The starting design is a 71-residue minibinder whose four helices sit against a bacterial thioredoxin-dependent peroxiredoxin. The structures and outcomes described here are all model predictions, untested by experiment.

Target sequence: MPSNIPSSKKKKAESDTSKIAAKTKAPAKKTTVAKKLAPSVVKKNAPTSPKKKDAVVIGGLKVGSRAPAFSLPNEKGEIVKLSELKGKKIVLFFYPKDDTSGCTKEACSFRDGLQAIRKKGAVVLGVSADSVASHQKFSQKYDFNFPLLSDESKAMIQAYGVWKEKSMYGRHYMGIERTTLLIAKDGTIGQVFSKVKVDGHYEEVLAALG

Starting design: QEEELNKKYEKELLSKDEQEYEDFFVAISMKEVREFYRDVMSKPVSKELKEKVIKQYLSFLKFRIKELLNQ

Residues numbered up to 71 are the binder's, and all higher numbers belong to the target. Helices 1 and 3 flank the target's Y169, while helix 2 runs from M168 and Y173 across to P96 and S101. On that helix, E22 hydrogen-bonds to S101 and G102, and D23 forms a salt bridge with R178. Helix 4 rests F63 against K97, D99 and T100, and pairs E67 with K97.

Following Q to N at position 19 and N to Q at position 70, the binder is predicted to bind about as strongly as before. The shorter amide at 19, in helix 2, leaves R178 and instead touches G102 and hydrogen-bonds to its backbone. Position 70 keeps its backbone hydrogen bond to K137. The starting design remains the running best.

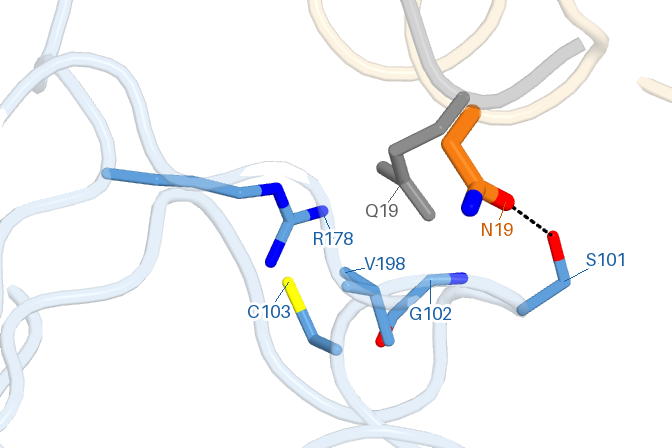
Q to N at position 19 near S101, G102 and R178, with the old side chain gray, the new one orange and target residues blue. Dashes in these pictures mark polar contacts in a single prediction; the text follows the consensus of the predictions, so the two can differ.

Swapping I to V at position 28 is expected to leave an about equally good binder. Both side chains pack against Y173 from the loop after helix 2, so isoleucine's extra carbon seems dispensable. D39 gains a salt bridge with R171, but the substitution is not kept.

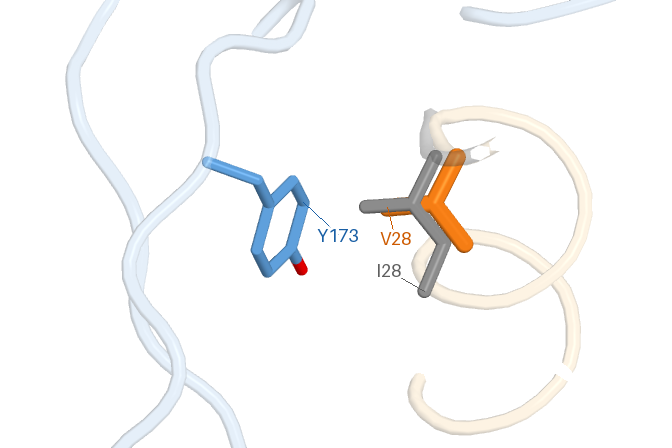
I to V at position 28, beside Y173.

Predicted affinity after Y to R at position 9 and A to F at position 27 stands above that of the running best. R9, in helix 1, holds on to Y169 but loses G170. Where alanine reached only Y173, F27 also meets P96, W163, G175 and I176. Filling this largely hydrophobic pocket is a plausible source of the gain, though this variant cannot separate the substitutions. Both are carried forward.

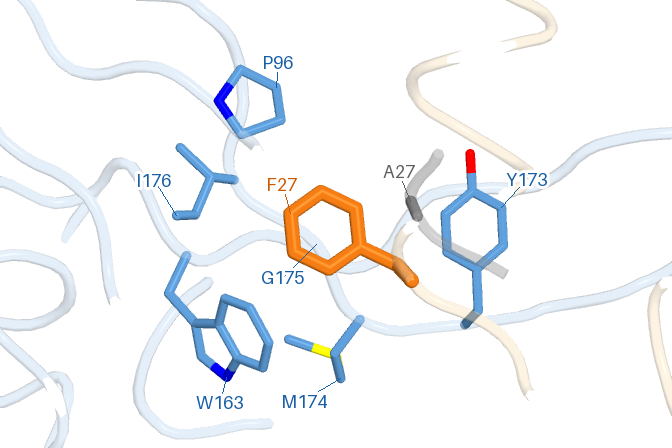
A to F at position 27, among P96, W163, Y173, G175 and I176.

E to D at position 22 appears to have little effect on modelled binding. Aspartate still hydrogen-bonds to S101, but gives up glutamate's packing on T100 and S101 and its bonds to the S101 and G102 backbone. Perhaps the surviving bond is enough. E22 stays.

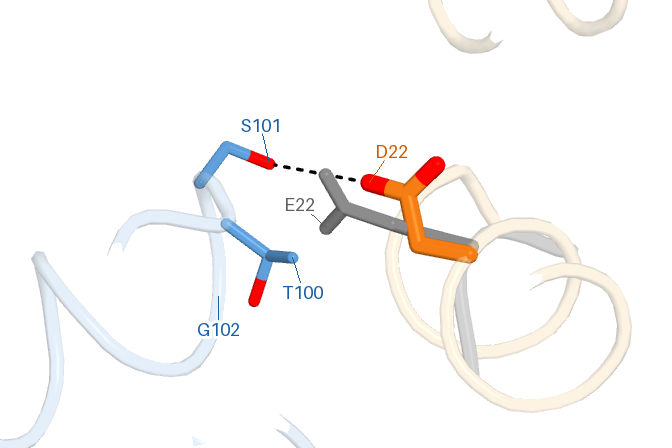
E to D at position 22, with T100, S101 and G102.

It seems that R to D at position 64, placed in the running best, is inconsequential for predicted binding. Neither residue makes steady target contact from this spot on helix 4. Nearby, E67 loses its salt bridge with K97 and sits close to the like-charged D99, at no evident cost. R64 is retained.

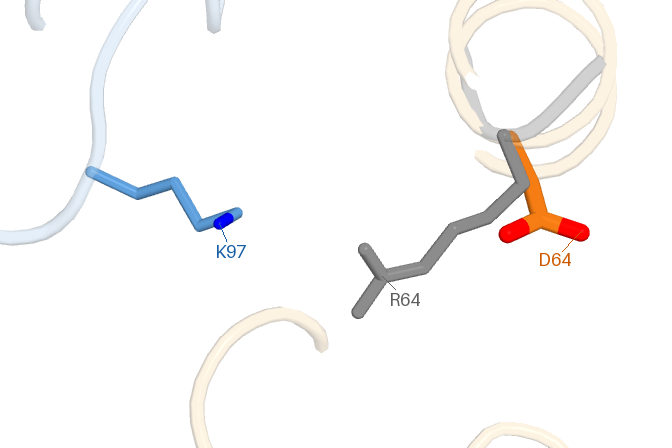
R to D at position 64, near K97.

With D to Y at position 23 and V to N at position 40, the binder is predicted to bind far more weakly. The model no longer settles on a reliable pose, so the new contacts are unknown. Tyrosine cannot replace D23's salt bridge with R178 and may crowd P96, while asparagine puts a polar group where V40 packed against Y169. Either or both could be responsible, and neither is kept.

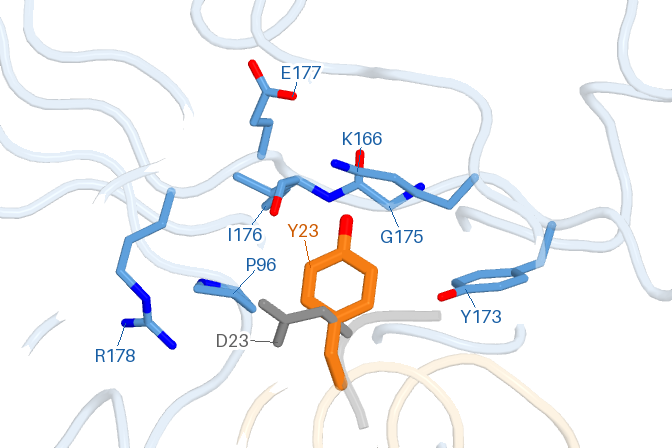
D to Y at position 23, with P96, Y173, I176 and R178.

Swapping Q to N at position 1 and Q to T at position 19 should, by the model, give a stronger binder. Position 1 has no steady target contact either way. In the running best, Q19 touches R178 and hydrogen-bonds to the backbone of V196 and V198, whereas T19 packs against G102. E18 gains a hydrogen bond to S101, and D17 loses a salt bridge with K197. Threonine may seat helix 2 better, but N19 also reached G102 without a gain, so the contacts leave the cause open. Both substitutions join the running best.

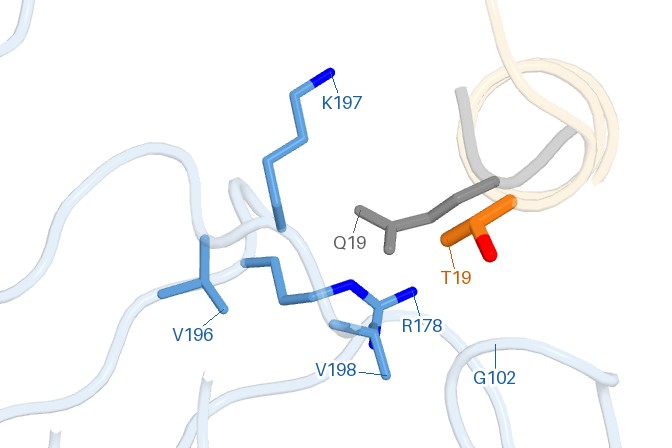
Q to T at position 19, with G102, R178, V196 and V198.

Computed affinity after V to H at position 45 rises above that of the running best. Valine, in the loop between helices 3 and 4, makes no steady target contact. Histidine both packs against Y169 and hydrogen-bonds to it, so its longer reach and polar ring probably account for the gain. H45 is carried forward.

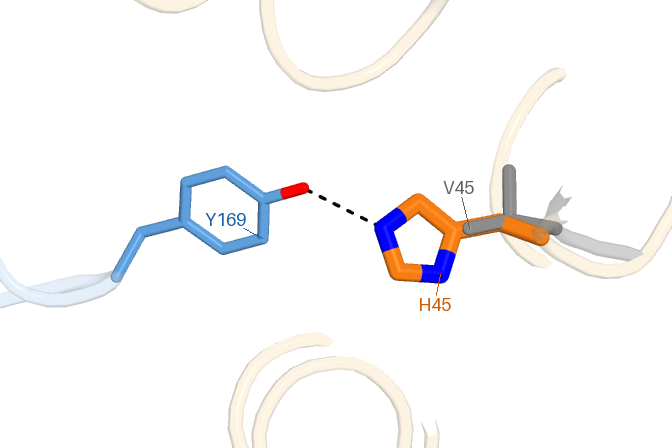
V to H at position 45, beside Y169.

V to K at position 26 and E to Y at position 67 together appear to impair predicted binding severely. K26 keeps valine's contact with K97 and adds T100, but brings a positive charge up against a target lysine. Y67 gives up the salt bridge to that same lysine and finds no steady partner. Contacts between T19 and G102, D39 and Y169, and F63 and K97 also disappear. Repulsion near K97 may be unsettling the interface, although neither substitution is isolated. Both are dropped.

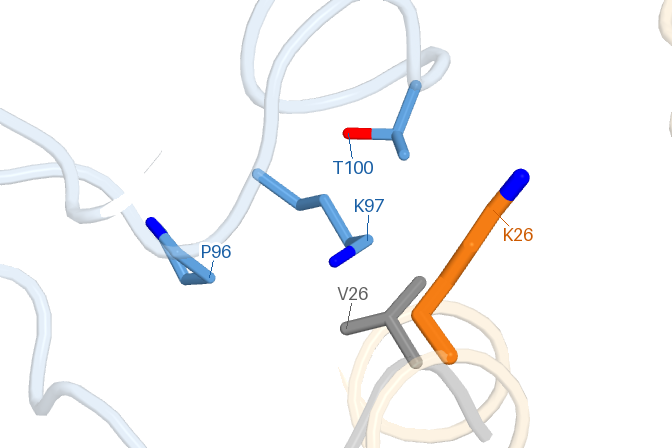
V to K at position 26, with P96, K97 and T100.

Placed in the running best, I to R at position 54 seems to make little difference to predicted binding. Neither side chain has steady contact with the target from this part of helix 4. I54 stays.

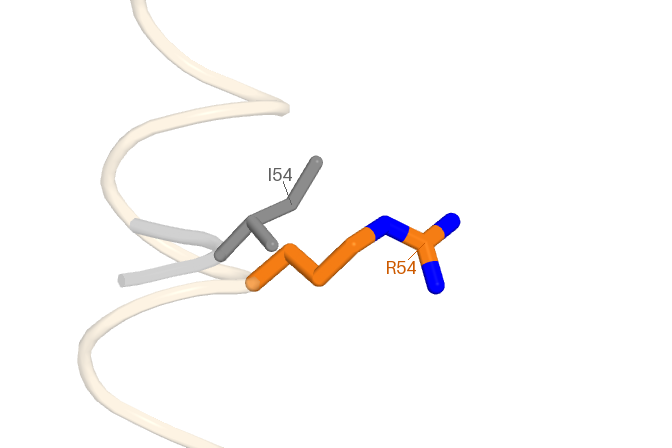
I to R at position 54, with no target residue close enough to draw.

Following E to L at position 67, the binder is expected to bind about as well as before. The salt bridge with K97 goes, as does F63's packing on K97, while the backbone of E35 gains a hydrogen bond to R171. Losing that salt bridge therefore seems insufficient to explain the earlier steep drop, which points toward K26, Y67 itself or their combination. E67 is retained.

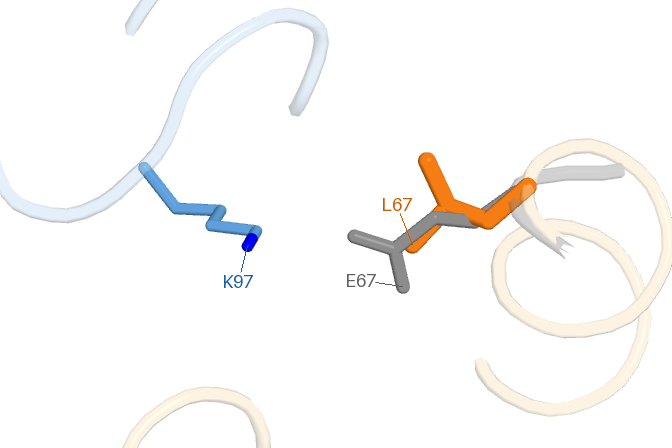
E to L at position 67, near K97.

Swapping F to R at position 27 is predicted to leave a weaker binder. Arginine touches Y173 and hydrogen-bonds to the M174 backbone, but abandons P96, W163, G175 and I176. Neighboring contacts made by E18, T19 and I28 go too, and a few new ones elsewhere do not compensate. The pocket appears to suit an aromatic ring better than a flexible, charged chain. F27 stays.

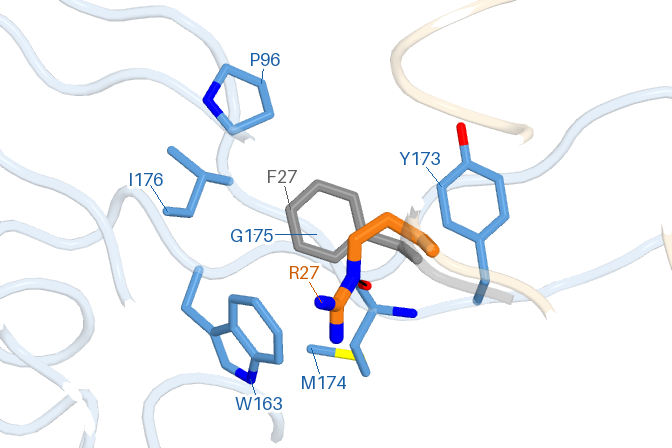
F to R at position 27, with P96, W163, Y173, M174 and I176.

Modelled affinity after R to Y at position 9 and H to Y at position 45 stands roughly level with that of the running best. Y9 regains G170, and Y45 reproduces histidine's packing and hydrogen bond with Y169, suggesting that either polar ring can serve. D39 trades its salt bridge with R171 for a hydrogen bond to Y169, and F36 loses touch with R171. The pair is not adopted.

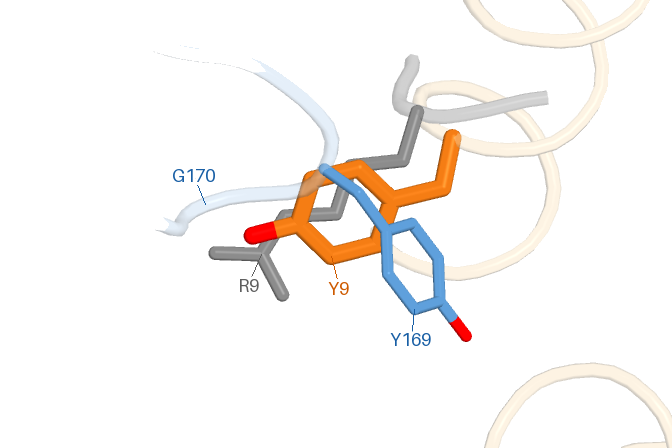
R to Y at position 9, with Y169 and G170.

R to Y at position 9, now on its own, appears to leave predicted binding essentially unchanged. Both residues pack against Y169, and tyrosine's added contact with G170 brings no clear benefit. This suggests that F27 supplied the earlier gain when positions 9 and 27 changed together. R9 stays.

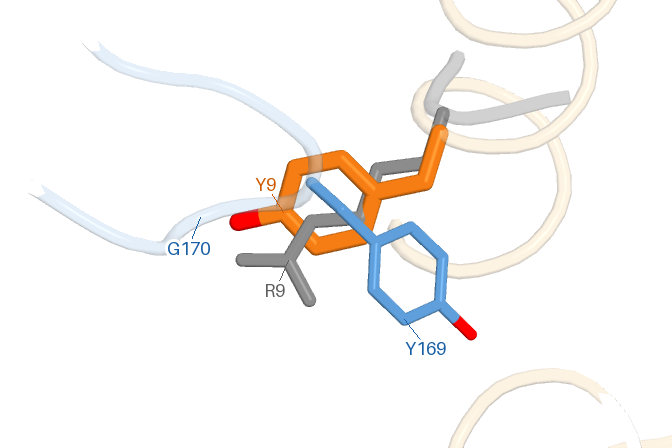
The lone R to Y substitution at position 9, beside Y169 and G170.

It seems that Y to I at position 21 is roughly neutral for computed binding. Tyrosine packs against M168 from helix 2, while isoleucine only grazes it. The pose shifts and E18 loses its hydrogen bond to S101, so the contacts do not explain why the prediction holds steady. Y21 is retained.

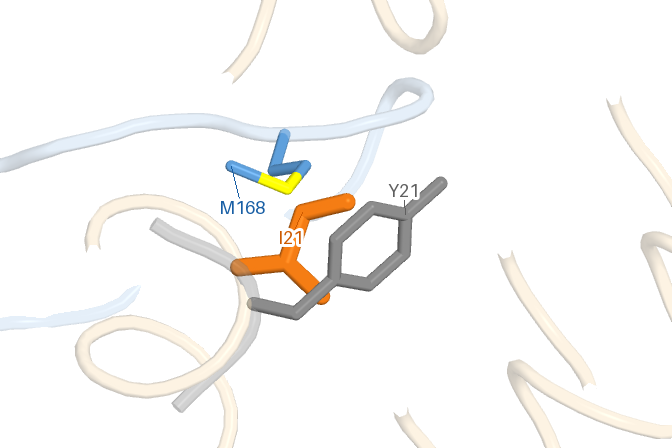
Y to I at position 21, near M168.

After E to N at position 20, the binder is predicted to bind about as strongly as the running best. Glutamate's salt bridge with K197 gives way to a faint brush with M168, and the pose shifts. That charge pair seems dispensable, but the substitution offers no gain and is not kept.

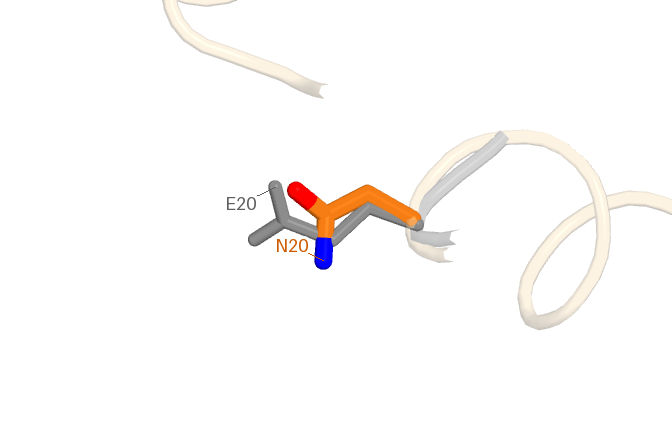
E to N at position 20, with the old binder laid onto the new pose and no target residue close enough to draw.

The best design overall carries Q to N at position 1, Y to R at position 9, Q to T at position 19, A to F at position 27 and V to H at position 45. It is predicted to bind far better than the starting design, and the model is confident in its interface.

Final design: NEEELNKKREKELLSKDETEYEDFFVFISMKEVREFYRDVMSKPHSKELKEKVIKQYLSFLKFRIKELLNQ

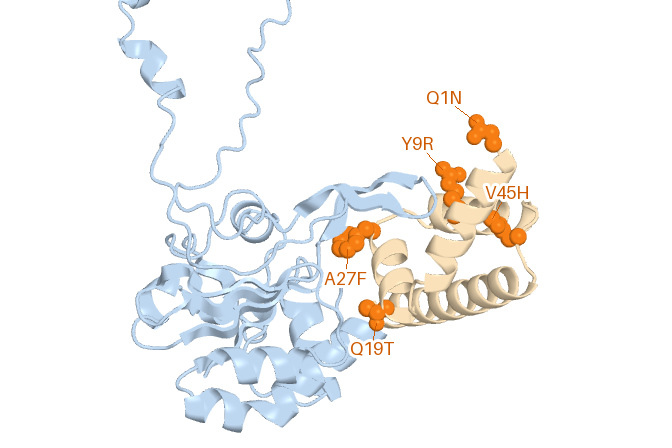
The whole final complex, with the target pale blue, the binder pale orange and side chains that differ from the start as orange spheres.

Against this target, the predictions favor filling the pocket formed by P96, W163, Y173, G175 and I176 with a hydrophobic ring such as F27. They also favor surrounding Y169: positions 9, 13, 36 and 40 provide packing, and histidine or tyrosine at 45 adds a hydrogen bond. Along helix 2, they support an acidic residue at 22 facing S101 and, less certainly, threonine at 19 beside G102. The salt bridges from positions 20 and 67 look optional, and positions 9, 21, 28, 54 and 64 tolerate the alternatives tried.

The predictions argue against arginine at 27, and most strongly against Y23 with N40 and K26 with Y67. Since those substitutions come only in pairs, the cautious choice is to keep D23 facing R178, a hydrophobic residue at 40 against Y169, and an uncharged one at 26 beside K97.